# Nanobody mutations against a bacterial DUF4288 domain-containing protein

The nanobody covers a surface built from separate stretches of its target, a bacterial DUF4288 domain-containing protein: a helix near the N-terminus, a short segment of strand and turn, and a later helix with its flanking loops. All structures and binding effects described here are inferred by computation, not observed in experiments.

Target sequence, which may be one domain of the protein: MIYRVTARFKPATAGELRRRLDDGTIAAQQPDGQEMVDSLRRAVVKDDGEVMWSERCYCQPPLTHERATILDHYFNDLTTEAIEDYQEYDGRPFMDYLDALVETPTARSDAT

Starting nanobody (VHH, 123 residues): EVQLVESGGGLVQPGGSLRLSCAASGFKNFSFVVIGWVRRAPGKGEELVAYIVPLVGDTWYADSVKGRFTISADISKNTAYLQMNSLRVEDTAVYYCARVRLLGEDEVELAYWGQGTLVTVSS

Here is the predicted structure of the unmutated complex.
Amino acid sequence: MIYRVTARFKPATAGELRRRLDDGTIAAQQPDGQEMVDSLRRAVVKDDGEVMWSERCYCQPPLTHERATILDHYFNDLTTEAIEDYQEYDGRPFMDYLDALVETPTARSDAT
Amino acid sequence: EVQLVESGGGLVQPGGSLRLSCAASGFKNFSFVVIGWVRRAPGKGEELVAYIVPLVGDTWYADSVKGRFTISADISKNTAYLQMNSLRVEDTAVYYCARVRLLGEDEVELAYWGQGTLVTVSS
């Protein structure tokens, strides 16, 4: 089944999640770690802070294993709804939000 | 160019209140930017006092100020605020507005470069 997933991200965990999306530790996780990574990379964040994506899951209840091992560490209030196919949602890229939370741009001081 | 400009410091008595402002400019998306306050007292190192994630309103406070200080943001004005209540002599410091980089639950990096705003708590 394909599910629409909605959740509230925990910003203090951004550094850990951002690294783990790239370092293979989530992707290698059975049964569907790569599906989780691919799905989170398509996620959007809404203006109210809600994060939304679509994800394939064969579990009953949906995402049970992924929540216990990964998603509940990074997200609160996770909900799912069965849908017919993958969806692209309106919003700002969640990857852009993660990048902004973990990166500090160089800035010039005006203290003279 | 990114700028963070602090204001609102001054002299107050113990138990008093003060509100600091941080006007931000040059950010592509202020709601994504974690803003915080860092203070430096004479003879002391830097201390991260609080931060806010404006998009979601999540906040963090150092134990030394928890319950007394409140950080907030007005996204429409690109401004963060620090409401300081029940001020103590120990809160005397120069307060800097900082960009906060979240590295993990217990790890942050700070970038600040303004002149700061002086808060003096004295009878």

Residues are numbered sequentially along each chain, without an antibody numbering scheme. In the starting model, Phe32 of the binder's CDR1 lies against the target's Val45, Arg92, Asp96, Tyr97 and Ala100. CDR2 meets the target at Pro11 and around Val45, while CDR3 reaches both helices. Each mutant is made from, and compared with, the current lead, meaning the best design so far.

## 1. V56S

V56S comes out ahead of the starting design in the prediction and becomes the current lead. In CDR2, Val56 only grazes the target's Arg8, Pro11, Gly49 and Tyr97, and serine makes similarly light contact with Arg8 and Asp48. A small polar side chain may suit this charged edge better than a hydrophobic one that finds little to bury against.

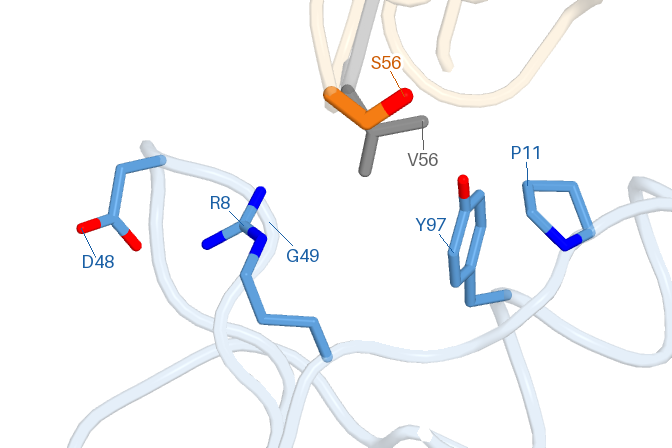
V56S near the target's Arg8, Pro11 and Asp48, with the old side chain in gray, the new one in orange and target residues in blue. Throughout, dashed lines are the polar contacts of just the one model drawn; a bond that most other predictions lack is treated as absent in the text.

## 2. S56D and R101K

The mutant carrying S56D and R101K ranks lower, so neither mutation is kept. In CDR3, Arg101 hydrogen-bonds to the backbone of the target's Val102 and rests against Val102, Thr104 and Pro105. Lysine trades all this for contact with the target's Glu103, while the binder's Asp56 stays at the fringe. The lost arginine contacts are a plausible cause, though the two mutations cannot be separated here.

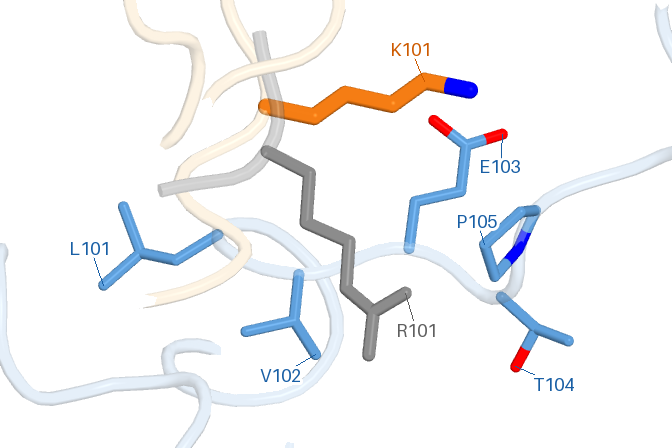
R101K beside the target's Val102, Glu103, Thr104 and Pro105.

## 3. N29Y and S56D

Pairing N29Y with S56D gives a design that ranks higher, and both are carried forward. In CDR1, Asn29 hydrogen-bonds to the target's Arg92, whereas tyrosine lies against that arginine. Asp56 skims the target's Arg8, Phe9, Pro11 and Asp48, and a salt bridge appears between the binder's Lys28 and the target's Asp96. Aromatic rings often pair well with arginine, but this comparison credits neither mutation alone.

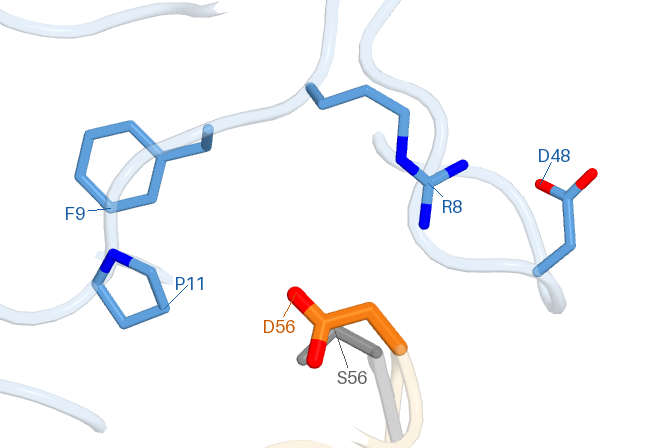
S56D with the target's Arg8, Phe9, Pro11 and Asp48.

## 4. L102F

L102F falls far behind in the prediction and is set aside. In the current lead, Leu102 of CDR3 sits against the target's Pro11 and Ala12, at the start of the early helix. The mutant cannot be placed on the target with confidence, so there are no contacts to explain why phenylalanine fares poorly in this sequence.

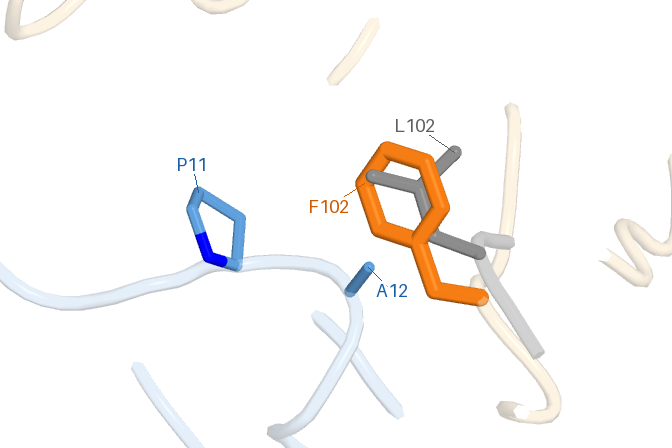
L102F next to the target's Pro11 and Ala12.

## 5. F32A

With F32A the design ranks far lower, and the current lead stands. The binder's Phe32 spans the target's Val45, Arg92, Asp96, Tyr97 and Ala100, bridging a strand and the later helix. Alanine's methyl group probably leaves most of that patch uncovered, although the mutant has no reliable pose to confirm this.

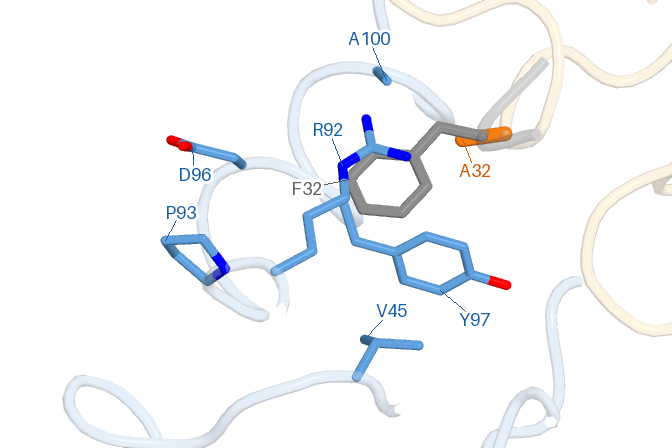
F32A among the target's Val45, Arg92, Asp96, Tyr97 and Ala100.

## 6. V53Y

The prediction puts V53Y far behind, so valine stays. Val53 in CDR2 makes a compact hydrophobic contact with the target's Pro11. Tyrosine may be too bulky for that space, but the mutant's placement is too uncertain to show a clash.

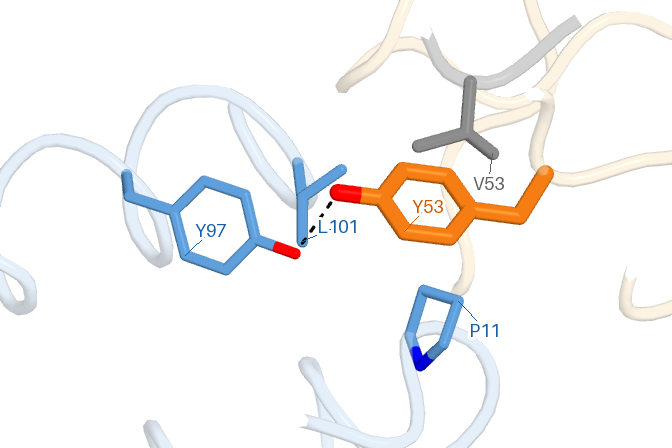
V53Y with the target's Pro11, Tyr97 and Leu101.

## 7. R101Y

R101Y ranks higher and becomes the current lead. The binder's Arg101 touches the target's Val102 and hydrogen-bonds to its backbone, whereas tyrosine lies along Val102, Glu103, Thr104 and Pro105.

The pose also shifts. The binder's Leu102 gains a backbone-to-backbone hydrogen bond with the target's Leu101, and the binder's Leu103 and Glu109 settle against the target's Val102 and Thr104, respectively. In exchange, the binder loses the Lys28 salt bridge, its Arg99 leaves the target's Glu103, and its Leu102 leaves the target's Ala12. The benefit may come from both the broad ring and the reseating of CDR3.

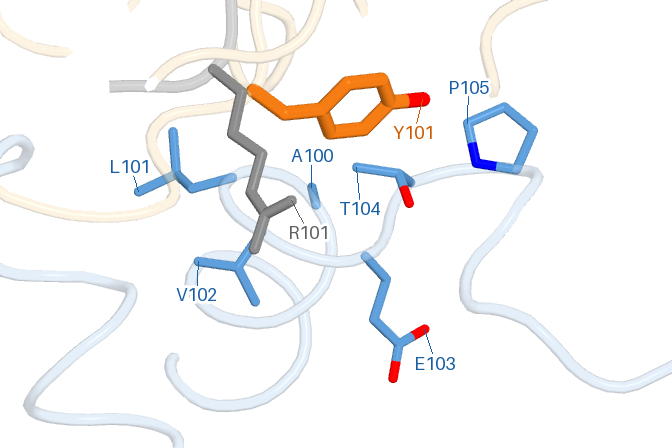
R101Y along the target's Val102, Glu103, Thr104 and Pro105.

## 8. D56K

D56K comes out far behind in the prediction and is not kept. The binder's Asp56 has only glancing contact with the target's Arg8, Phe9, Pro11, Gly49 and Tyr97, yet the lysine mutant yields no dependable pose. A long, positive side chain may be crowded here, or repelled by the target's Arg8.

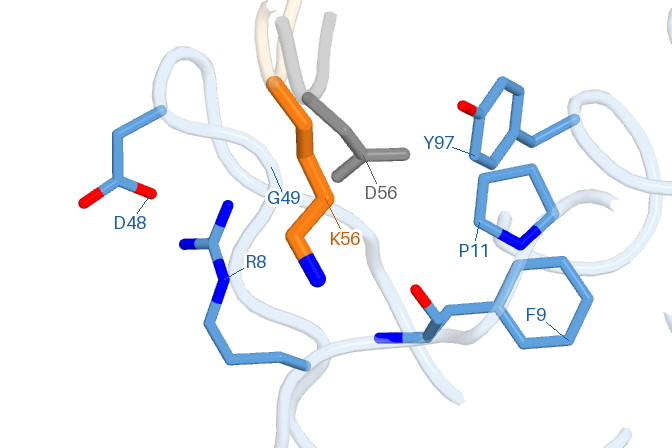
D56K overlaid on the earlier design's pose, near the target's Arg8, Phe9, Pro11 and Tyr97.

## 9. D58E and E109D

Together, D58E and E109D rank about level with the current lead, which stays in place. In CDR2, the longer Glu58 rests on the target's Pro11, which Asp58 only brushes, and the binder's Asp56 also closes on that proline. In CDR3, residue 109 contacts the target's Thr104 with either side chain. Both mutations preserve charge, and the added packing brings no clear net benefit.

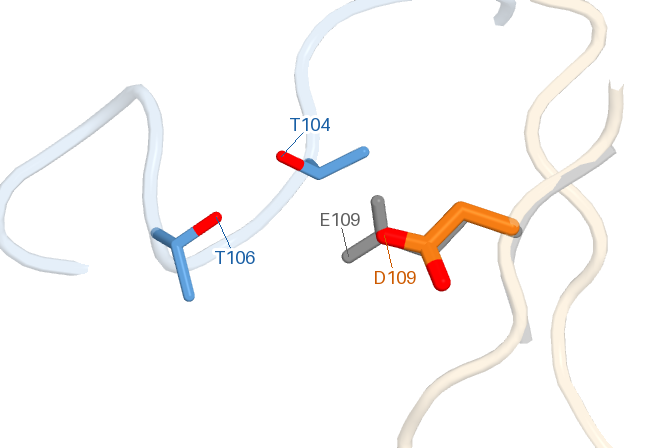
E109D beside the target's Thr104 and Thr106.

## 10. F32L

The F32L mutant ranks far lower and is dropped. Leucine keeps phenylalanine's contacts with the target's Arg92, Tyr97 and Ala100 but misses Val45 and Asp96. The binder's Ser31 also loses its hydrogen bond to the target's Arg92, and the binder's Ala111 parts from the target's Pro105. Hydrophobicity alone seems insufficient here, and the size and flatness of a ring may matter.

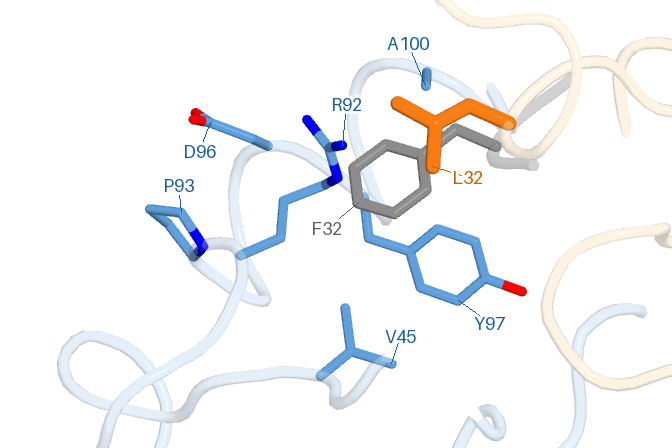
F32L among the target's Val45, Arg92, Asp96, Tyr97 and Ala100.

## 11. D56S

D56S comes out ahead in the prediction, returning serine to the current lead. Aspartate's faint contacts narrow to a light touch on the target's Arg8 and Pro11, so the contacts do not explain the gain. A small neutral residue may simply be easier to accommodate. In hindsight, N29Y looks the likelier source of mutant 3's advantage, although the pose has since shifted.

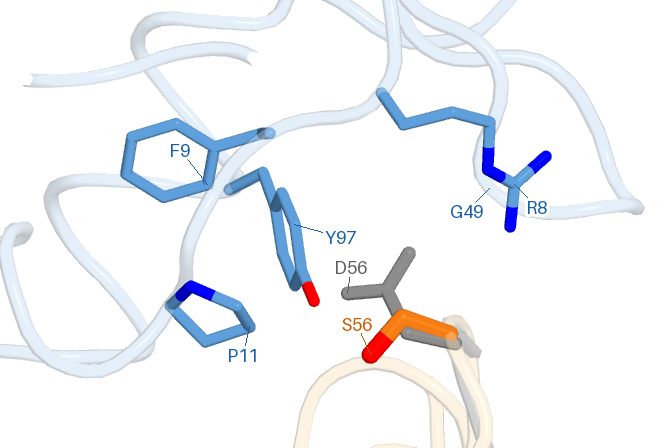
D56S with the target's Arg8, Phe9, Pro11, Gly49 and Tyr97.

## 12. F32K

F32K ranks far below the current lead and is not carried forward. It replaces the binder's ring with a flexible, charged chain at a patch that includes the target's Val45, Tyr97 and Arg92. No trustworthy pose emerges, but burying a positive charge among nonpolar groups and beside an arginine would be expected to be costly.

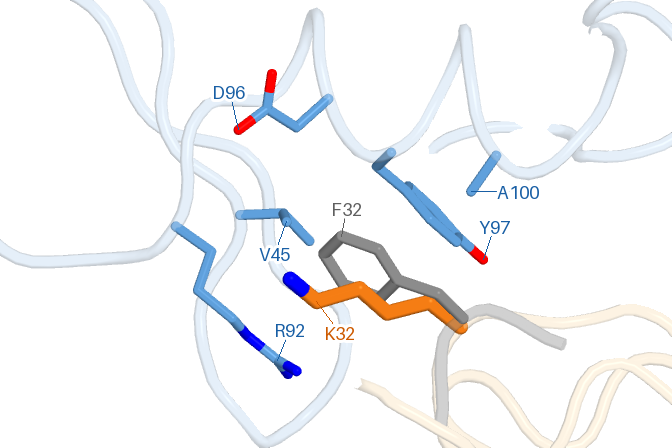
F32K overlaid on the earlier design's pose, with the target's Val45, Arg92, Asp96 and Tyr97.

## 13. F32I and L102V

Combining F32I with L102V leaves the design far behind in the prediction, and neither is kept. In the current lead, the binder's Leu102 touches the target's Pro11 and shares backbone hydrogen bonds with the target's Gly15 and Leu101. A beta-branched valine could disturb that arrangement, and isoleucine removes the ring facing the target's Tyr97. With the pose unresolved and both changed at once, the cause remains open.

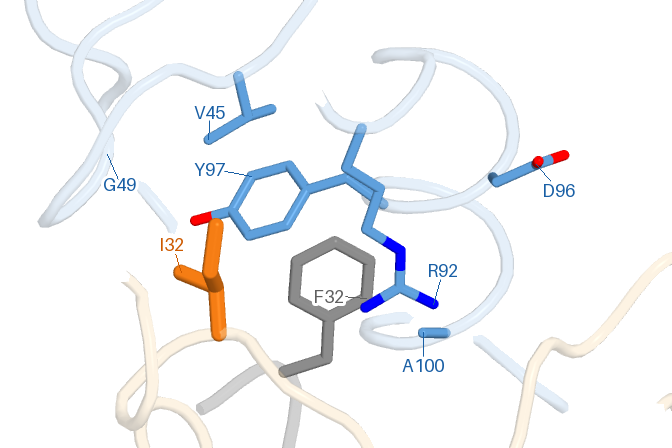
F32I near the target's Val45, Arg92, Tyr97 and Ala100.

## 14. F32V and R99W

The mutant with F32V and R99W ranks far lower, leaving the current lead unchanged. Arg99 in CDR3 hydrogen-bonds to the backbone of the target's Ala100, a residue that the binder's Phe32 also touches. Both mutations thus alter contacts with the same helix. Either could be responsible, and the modelled complex is too uncertain to tell.

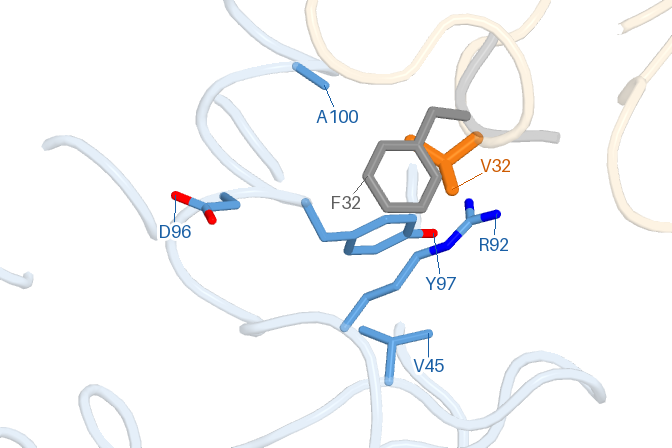
F32V with the target's Val45, Arg92, Asp96, Tyr97 and Ala100.

## 15. F32L and S56R

F32L with S56R comes out far behind in the prediction, and both are discarded. The mutant has no reliable placement from which to read contacts. F32L ranks far lower by itself in mutant 10 and could account for this result. Arginine in place of the binder's Ser56 may add repulsion from the target's Arg8, but its effect is not isolated.

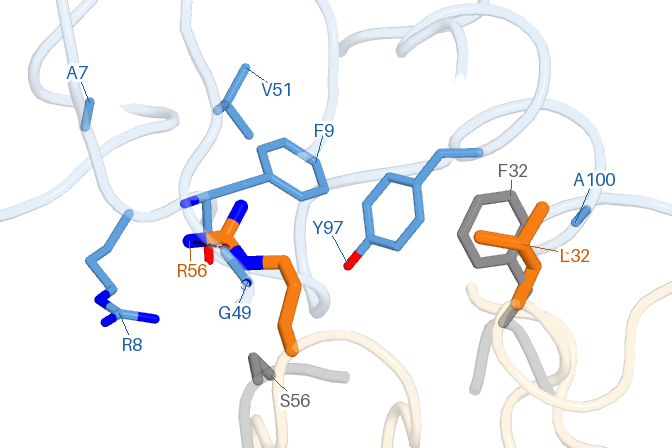
F32L and S56R with the target's Arg8, Phe9, Gly49, Tyr97 and Ala100.

## 16. L55Y

L55Y ranks far lower, so leucine is retained. Leu55 in CDR2 nestles against the target's Val45, Asp47, Gly49 and Tyr97. Tyrosine keeps all but Gly49, and in CDR3 the backbone of Leu103 loses its hydrogen bond to the target's Arg19. The larger ring may fit this spot less closely and disturb the binder's seating elsewhere.

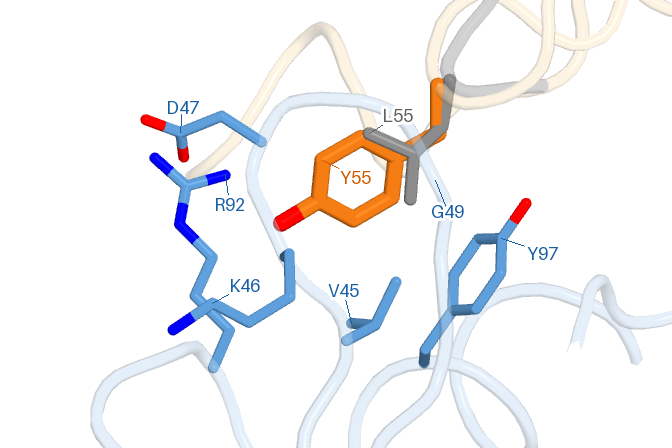
L55Y beside the target's Val45, Asp47, Gly49 and Tyr97.

## 17. F32Y and L102F

F32Y with L102F comes out ahead in the prediction, and both enter the current lead. The binder's Tyr32 rests on the target's Tyr97 and Ala100, a smaller patch than phenylalanine covers. The binder's Phe102 keeps the backbone hydrogen bonds to the target's Gly15 and Leu101, and extends its packing from Pro11 to Ala12 and Leu101. The backbone of the binder's Ser56 gains a hydrogen bond to the target's Arg8. Meanwhile, the binder's Ser31 loses its bond to the target's Arg92, and the binder's Leu103 leaves the target's Val102.

L102F alone ranks far lower in mutant 4, so its effect appears to depend on context. The difference could lie in F32Y, which is never tried alone, or in the intervening R101Y and D56S.

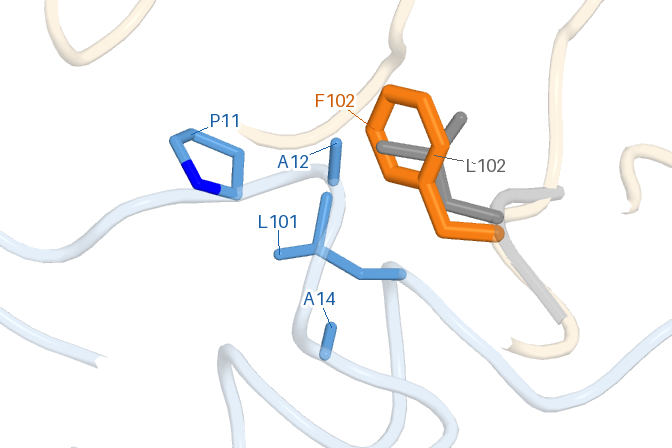
L102F with the target's Pro11, Ala12, Ala14 and Leu101.

## The final design

Mutant 17 is the best design overall, carrying N29Y, F32Y, V56S, R101Y and L102F. It ranks far higher than the starting nanobody, and its interface is predicted with confidence.

Final sequence: EVQLVESGGGLVQPGGSLRLSCAASGFKYFSYVVIGWVRRAPGKGEELVAYIVPLSGDTWYADSVKGRFTISADISKNTAYLQMNSLRVEDTAVYYCARVYFLGEDEVELAYWGQGTLVTVSS

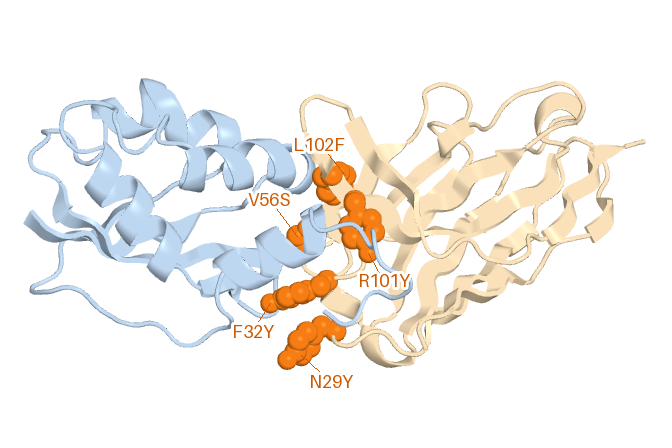
The whole final complex, with the target in pale blue, the binder in pale orange and side chains that differ from the start as orange spheres.

## What this target wants from a binder

The predictions favor an aromatic ring at binder position 32, against the target's Tyr97 and Ala100, and a tyrosine at binder position 101, along the target's Val102 to Pro105. Tyrosine at binder position 29, against the target's Arg92, probably helps too. Binder position 102 suits a sizeable hydrophobic residue beside the target's Pro11: leucine, or phenylalanine in the company of the other final mutations. CDR3 also appears to be held by hydrogen bonds involving backbone atoms, made with the target's Gly15, Arg19, Ala100 and Leu101.

In CDR2, the predictions favor keeping the aliphatic Val53 and Leu55 and placing a small, neutral serine at 56. Exchanging the acidic residues at binder positions 58 and 109 together makes little difference. The binder changes to avoid, on this computed evidence, are a nonaromatic residue at 32, tyrosine at 53 or 55, and a long, positively charged side chain at 56.